Sequence edits to a nanobody modelled against SdhE

The target is the FAD assembly factor SdhE from Pseudomonadota.

Target sequence: MSQVEHVLWPRNVVRWRSRRGILELDLILMPFFDAYYHHLTPDQRHLHQWLLSQADADLQKWIFRKDRDPDLDPLHLSWIDFVSESVPSPII

Starting nanobody sequence (both chains are numbered sequentially): QVQLQESGGGLVQAGGSLRLSCTTSGLISGIQDISWFRQAPGEEREFVGAILWDGSRTDYADSVKGRFTISRDNAKNTFYLQMNSLKTEDTAVYYCAAFKAVPPRSREALDYWGQGTQVTVSS

In silico complex, binder last:
Amino acid sequence: MSQVEHVLWPRNVVRWRSRRGILELDLILMPFFDAYYHHLTPDQRHLHQWLLSQADADLQKWIFRKDRDPDLDPLHLSWIDFVSESVPSPII
Amino acid sequence: QVQLQESGGGLVQAGGSLRLSCTTSGLISGIQDISWFRQAPGEEREFVGAILWDGSRTDYADSVKGRFTISRDNAKNTFYLQMNSLKTEDTAVYYCAAFKAVPPRSREALDYWGQGTQVTVSS
Repeated sequence: MSQVEHVLWPRNVVRWRSRRGILELDLILMPFFDAYYHHLTPDQRHLHQWLLSQADADLQKWIFRKDRDPDLDPLHLSWIDFVSESVPSPII
Repeated sequence: QVQLQESGGGLVQAGGSLRLSCTTSGLISGIQDISWFRQAPGEEREFVGAILWDGSRTDYADSVKGRFTISRDNAKNTFYLQMNSLKTEDTAVYYCAAFKAVPPRSREALDYWGQGTQVTVSS
């Protein structure tokens, strides 16, 4: 394991990085942060840090086009589903 | 893989100004944003502000909003924290951090931190 995997980001970093400047993503990630982040366990916060470190194109693909890479870690796949399902999908 | 070096710290009187620099080097491809943090003795590290790698958007903690400005040197991989109207409560070690996009299956580090630069604001 990398030594950097032990450090959770400060809450304000997570909030800052939840805003992507893409309407579809902001309508999922920002409400998710506001509603759920304070309830997350440390393990879930590490999963969320992984998610926020992904490129916007990958996030859009996984969340809205439902095109998930088959080789993704099952925990990461479950986390993508949890986040996208915890907030009402935007009507586009 | 990413190295960050802060500079520009020092002693300044209250009401004064300082400009900190954060120079990024190494494998800088994929950096999404640069953030500034500070830590006073016995305190937790506090978010100061952040800037997207392309410079297009910034955000600031309420305690520094209107007094501090983050910018990027267009010609270099250097970011600045301009600190104006400094107060004694701004005394801290200031750190810059880089947050990187990583491939989905990568074990790369997600964030990189500098070693910090001391800012001391005297009354």

Every structure and binding effect described here is predicted by computation rather than measured.

The first design combines T58F, D59V, F99E and R105G, which the model suggests greatly diminish binding. No reliable complex is obtained. In the starting nanobody, Asp59 and Arg105 form salt bridges with the target's Arg15 and Asp69, respectively, while Phe99 rests against its Trp9 and Arg17. The edits remove both charged partners and replace that aromatic ring with an acid, so the cause cannot be assigned.

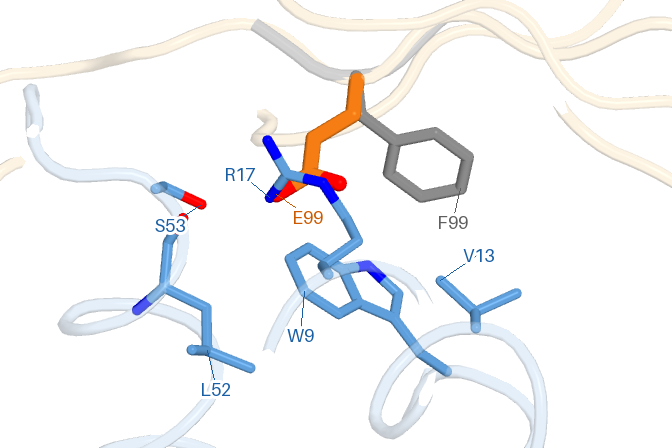
F99E near target Trp9 and Arg17, overlaid on the parent pose, with the old side chain gray, the new one orange and target residues blue. Dashes in these pictures mark polar contacts in a single prediction; the text goes by what most predictions agree on, which may be fewer bonds.

Carrying A50W, R105Y, L110W and D111Y, the binder is predicted to bind far worse than the parent sequence, still the starting nanobody. Its placement becomes uncertain. Binder Ala50 originally lies against target Trp16, Leu110 meets target Ser53, and Asp111 hydrogen-bonds to target Trp9. Large aromatic rings may crowd these sites.

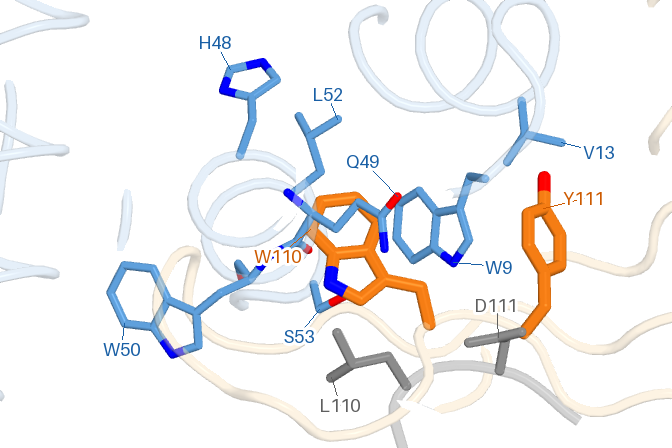
D111Y and L110W near target Trp9 and Ser53, overlaid on the parent pose.

The I51Y, D59L, P104D variant is strongly impaired in predicted binding, and the model cannot settle on a complex. Binder Asp59 again gives up its charge. Pro104, in CDR3, had rested on the target's Trp62 and Leu72, and an aspartate here might be repelled by the nearby target Asp58 and Asp69.

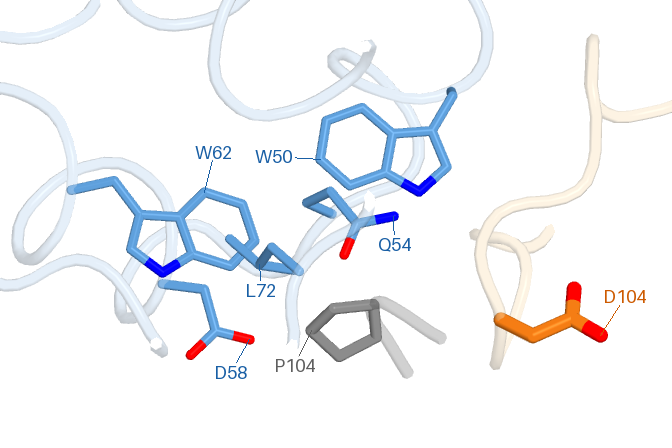
P104D near target Asp58, Trp62 and Leu72, overlaid on the parent pose.

Next to the parent sequence, the Q32N, D33Q, F99P variant is expected to bind much worse. No dependable pose emerges. In CDR1, Asp33 had hydrogen-bonded to target Trp16 and paired with target Arg17, a salt bridge that neutral glutamine cannot form. Proline at binder position 99 also removes an aromatic surface and restricts the backbone.

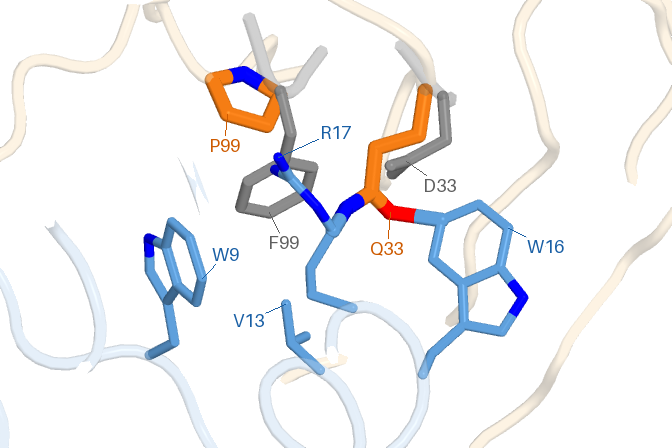
F99P and D33Q near target Trp9, Trp16 and Arg17.

According to the model, D59S, F99E, L110I and D111Y together likely weaken binding severely, leaving the complex unresolved. The binder residues that met the target's Trp9, Phe99 and Asp111, change at once, and Ser59 has no charge to offer target Arg15. Any of these changes could contribute.

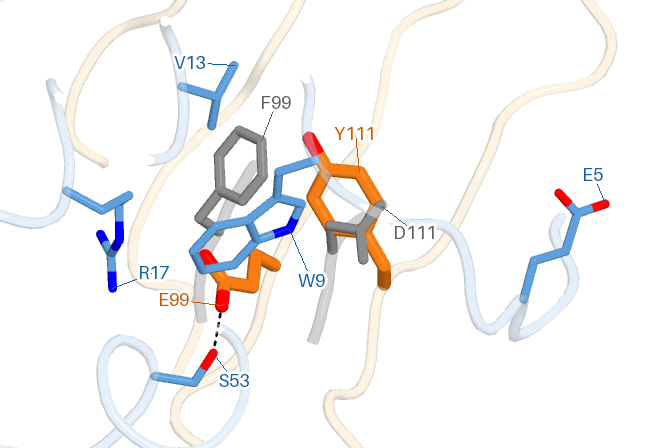
F99E and D111Y near target Trp9 and Arg17.

With D59N, F99I and P104R, the binder is computed to bind worse than the parent sequence. Asn59 stays against target Trp16 but loses the salt bridge to Arg15, while Ile99 preserves contact with target Trp9 and Arg17. The new Arg104 pairs with the target's Asp58, Asp69 and Asp71, although it also approaches the like-charged Lys61. These added salt bridges do not amount to a net gain.

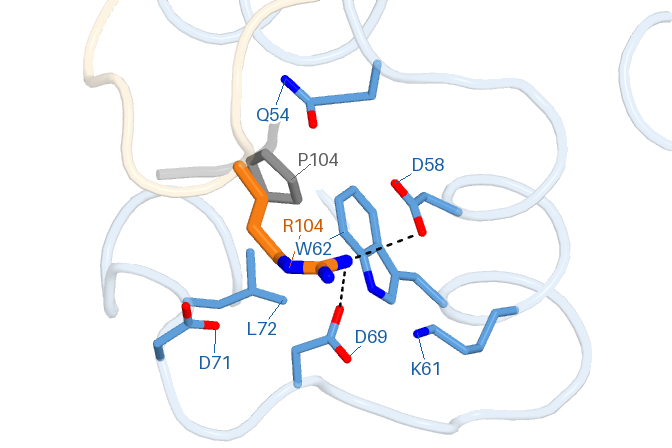
P104R among target Asp58, Lys61, Asp69 and Asp71.

In predicted binding, the R57N variant is severely impaired, and no trustworthy pose remains. Arg57, in CDR2, had lain against the target's Trp16 and Arg19 and hydrogen-bonded to the Arg19 backbone. Asparagine is probably too short to do the same. This single edit suggests that those contacts outweigh the cost of placing two arginines close together.

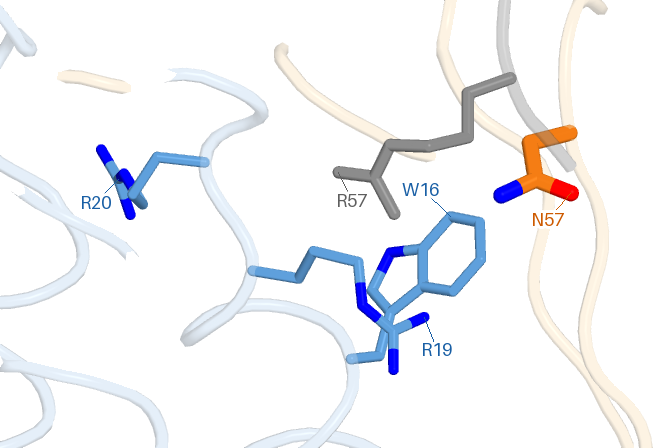
R57N near target Trp16, Arg19 and Arg20.

Relative to the parent sequence, the D33F, R57Q, K100G variant binds worse in the model. Phe33 spreads across the target's Trp9, Val13, Trp16 and Arg17 but forfeits the hydrogen bond and salt bridge of aspartate. Gln57 only grazes target Trp16, and binder Asp59 and Asp111 lose their polar contacts. Added nonpolar contact apparently does not compensate.

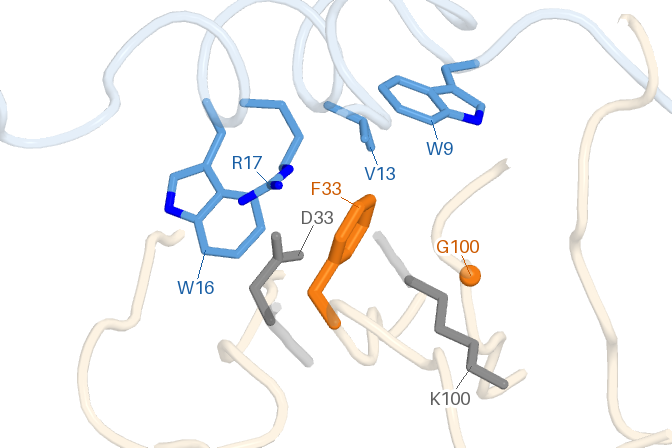
D33F and K100G, with target Trp9, Val13, Trp16 and Arg17.

The model indicates that D33T, F99I, R105E and L110F likely reduce binding sharply. It finds no convincing arrangement of the chains. Thr33 cannot form a salt bridge with target Arg17, and Glu105 puts a negative charge where the binder had paired with target Asp69. Both are plausible liabilities, though neither is tested separately.

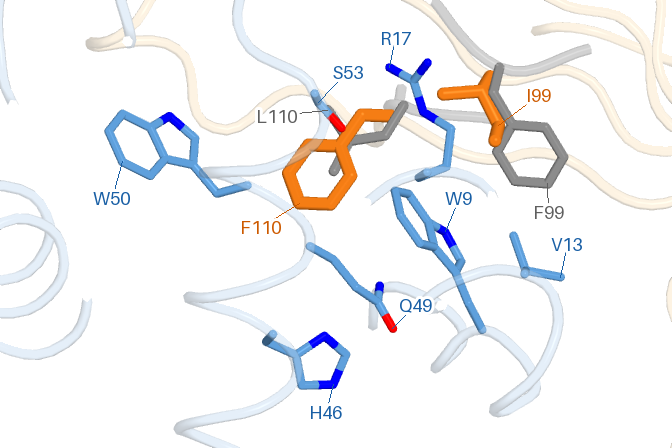
L110F and F99I near target Trp9, Arg17 and Ser53.

Bearing I51L, P103F and A109S, the binder is expected to bind worse than the parent sequence. Leu51 and Phe103 remain marginal to the interface, like the residues they replace. Ser109 gives up alanine's contact with target Val4 and merely brushes His6. Such modest changes do not clearly explain the decline.

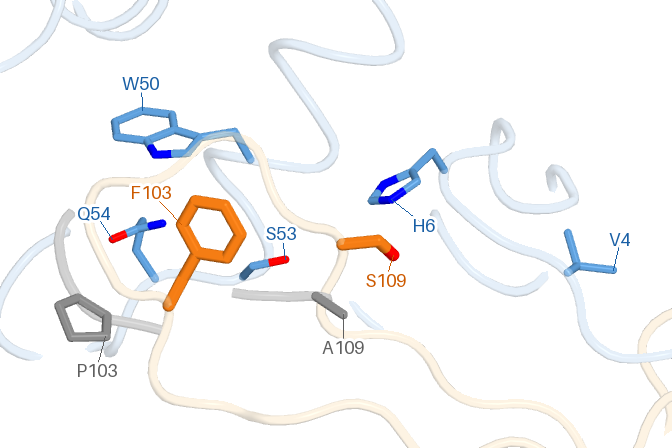
A109S and P103F near target Val4, His6, Trp50 and Gln54.

For the P104R variant, predicted binding is improved. The contacts do not show why: Arg104 has no persistent partner, proline's contacts with the target's Trp50, Trp62 and Leu72 disappear, and binder Val102 and Asp111 lose hydrogen bonds. General attraction to the nearby target aspartates is one possibility. The result suggests that the earlier decline with this edit involved D59N or F99I. P104R is carried forward into the parent sequence.

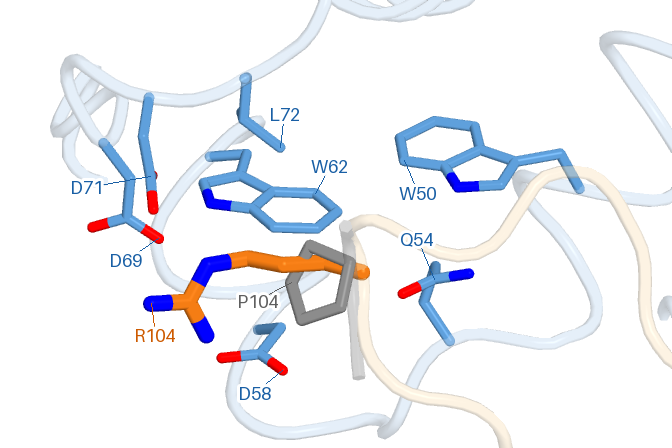
P104R near target Asp58, Trp62, Asp69 and Asp71.

Compared with this new parent sequence, the R57S, R104N, S106A, D111N variant is predicted to bind far worse and cannot be placed reliably. It removes the newly gained Arg104 and neutralizes Asp111, which now pairs with target Arg17. It also shortens binder Arg57, a change that was very costly by itself with asparagine.

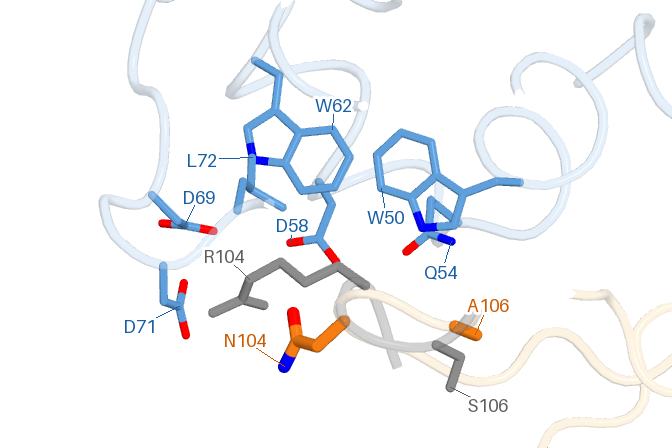
R104N and S106A near target Trp50, Asp69 and Asp71, overlaid on the parent pose.

By the model's account, L110A likely diminishes binding. Leu110 has no lasting target contact in the parent sequence, yet trimming it shifts the pose. Ala110 comes to rest on target Trp9, while binder Leu52 and Arg57 leave target Trp16. The loss may therefore reflect repositioning of the whole nanobody.

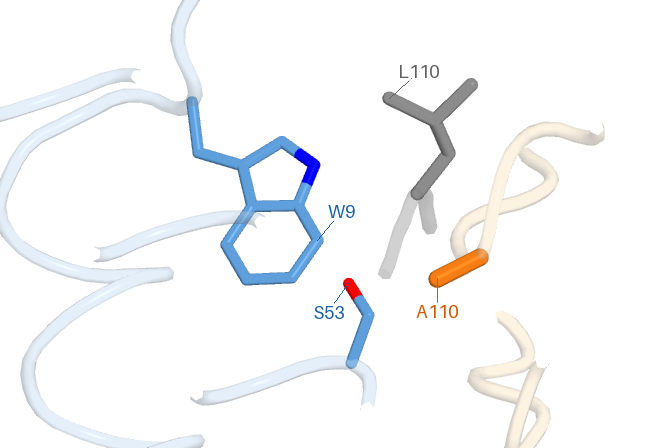
L110A near target Trp9 and Ser53, with the parent binder overlaid on the new pose.

Carrying Q32L, F99L, L110A and D111E, the binder is predicted to bind better than the parent sequence. Leu32 gains contact with target Ser53, and Leu99 keeps phenylalanine's contacts with the target's Trp9, Arg17 and Ser53. Glu111 retains the Arg17 salt bridge and, perhaps through its extra length, also lies against Trp9 and hydrogen-bonds to it. Binder Arg107 newly pairs with target Asp73. No edit can be credited individually, and all four are kept, including L110A, which was unfavorable alone.

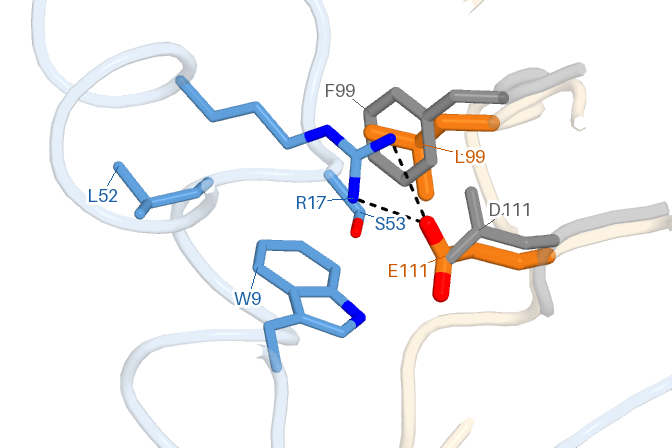
F99L and D111E near target Trp9, Arg17 and Ser53.

Binding of the R57K, L99R, S106Y variant is computed to be heavily impaired, with no well-defined complex. Lysine keeps the charge of binder Arg57 but lacks its flat guanidinium group and range of hydrogen bonds. Arg99 would bring a positive charge beside target Arg17, and Tyr106 adds bulk where the serine backbone had hydrogen-bonded to target Trp50.

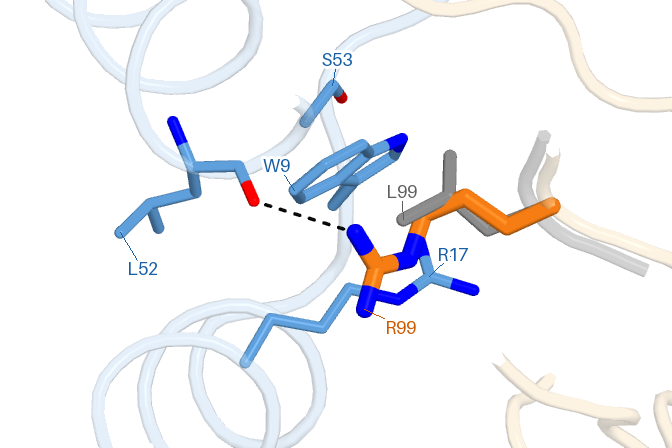
L99R near target Trp9, Arg17 and Ser53.

Next to the parent sequence, the L52A, K100R, S106T variant binds better in the prediction. None of the new residues makes substantial contact: Ala52 largely withdraws from target Trp16, Arg100 only skims target Ser53, and Thr106 loses the hydrogen bond to target Trp50. However, binder Arg57 moves its side-chain contact from target Arg19 to Arg20 and hydrogen-bonds to the backbone of both. The benefit may thus be indirect. All three edits join the parent sequence.

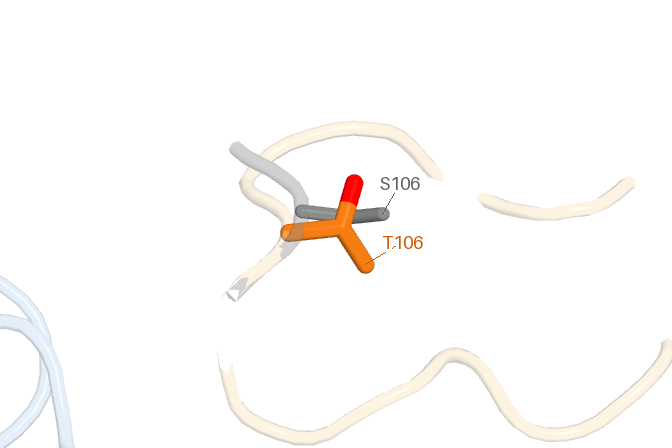
S106T, with no target residue close enough to be drawn.

From what the model says, R105G likely has little or no effect on binding. By now Arg105 leans on target Asp71 without a salt bridge. Glycine removes that contact, while binder Arg57 regains contact with target Arg19. The side chain at 105 seems dispensable in this background, and the parent sequence is retained.

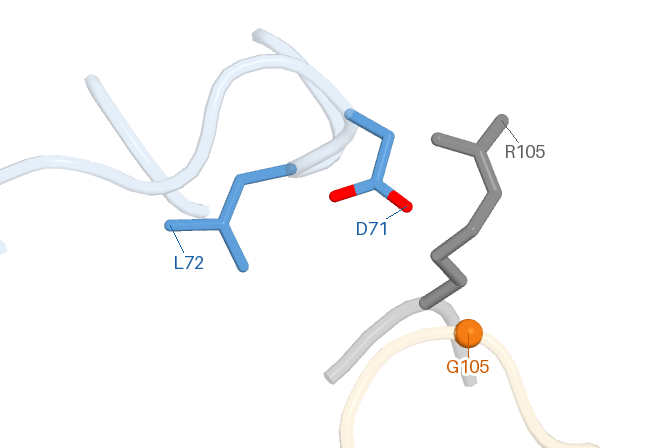
R105G near target Asp71 and Leu72.

With L32I, D59V and R105W, the binder is expected to bind far worse than the parent sequence. Ile32 still meets target Ser53 and Val59 still meets target Trp16, while Trp105 scarcely reaches target Asp71 and binder Leu99 loses touch with Ser53. The contacts leave so large a drop unexplained, although replacing Asp59 is a feature shared with several earlier declines.

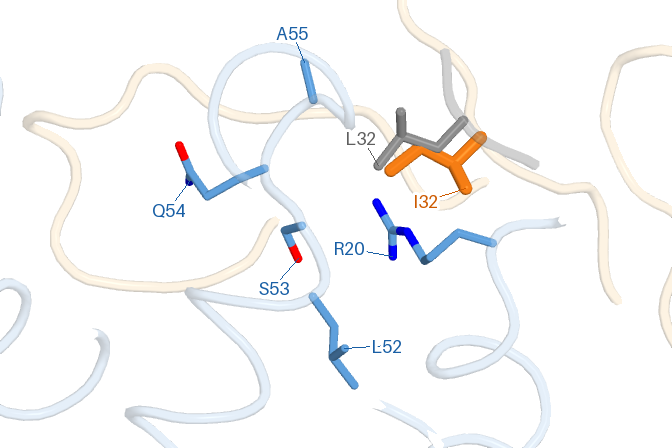
L32I near target Arg20, Ser53 and Gln54.

The R57Y, D59T, L99N, A101G variant is greatly impaired in modelled binding and yields no credible pose. Tyrosine is unlikely to reproduce the hydrogen bonds from binder Arg57 to the backbone of target Arg19 and Arg20. Asp59 is replaced again, and Asn99 puts a polar amide where leucine had covered target Trp9.

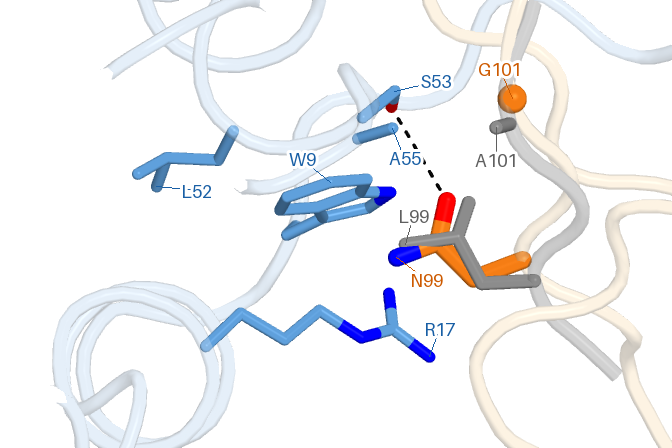
L99N and A101G near target Trp9, Arg17 and Ser53.

The best design overall carries Q32L, L52A, F99L, K100R, P104R, S106T, L110A and D111E. It is predicted to bind far better than the starting nanobody, with a confidently modelled interface.

Final sequence: QVQLQESGGGLVQAGGSLRLSCTTSGLISGILDISWFRQAPGEEREFVGAIAWDGSRTDYADSVKGRFTISRDNAKNTFYLQMNSLKTEDTAVYYCAALRAVPRRTREAAEYWGQGTQVTVSS

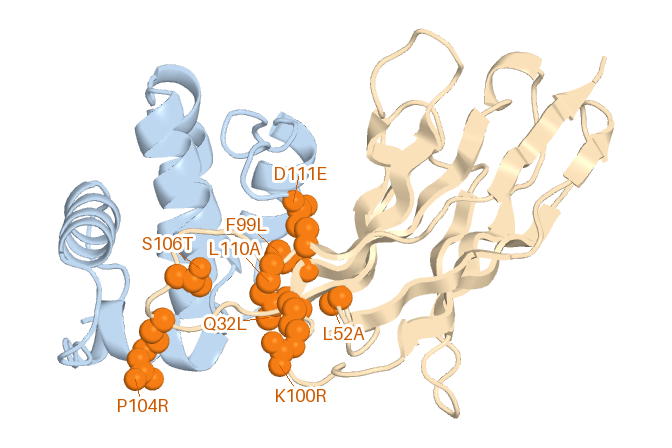
The final complex, with the target pale blue, the binder pale orange and side chains that differ from the start as orange spheres.

The predictions favor a binder centered on the target's Trp9, Trp16 and Arg17. Binder Asp33 and Glu111 supply acidic partners for Arg17 and hydrogen-bond to Trp16 and Trp9, respectively, while Ser35 also hydrogen-bonds to Arg17. A hydrophobic residue at binder position 99, leucine in the best design, covers Trp9 and Arg17. The binder's Leu32 meets target Ser53, and its framework residues Phe37 and Phe47 rest on target Val13.

Arginine is favored at binder position 57, where it lies against target Trp16 and reaches the backbone of Arg19 and Arg20. Every design replacing it fares worse, even with lysine. The same holds for binder Asp59, also beside Trp16, although it is never edited alone and its original salt bridge is absent from the final model. In CDR3, positive charge suits the target's acidic loop: Arg104 ultimately pairs with Asp69 and lies against Trp62 and Leu72, and Arg107 pairs with Asp73, whereas Arg105 appears optional.

The predictions argue most directly against shortening binder Arg57 or trimming Leu110 in isolation. On the weaker evidence of combined edits, they also disfavor removing the acids at binder positions 33, 59 and 111, placing polar residues, charged residues or proline at 99, and introducing large aromatic rings at 50, 110 or 111.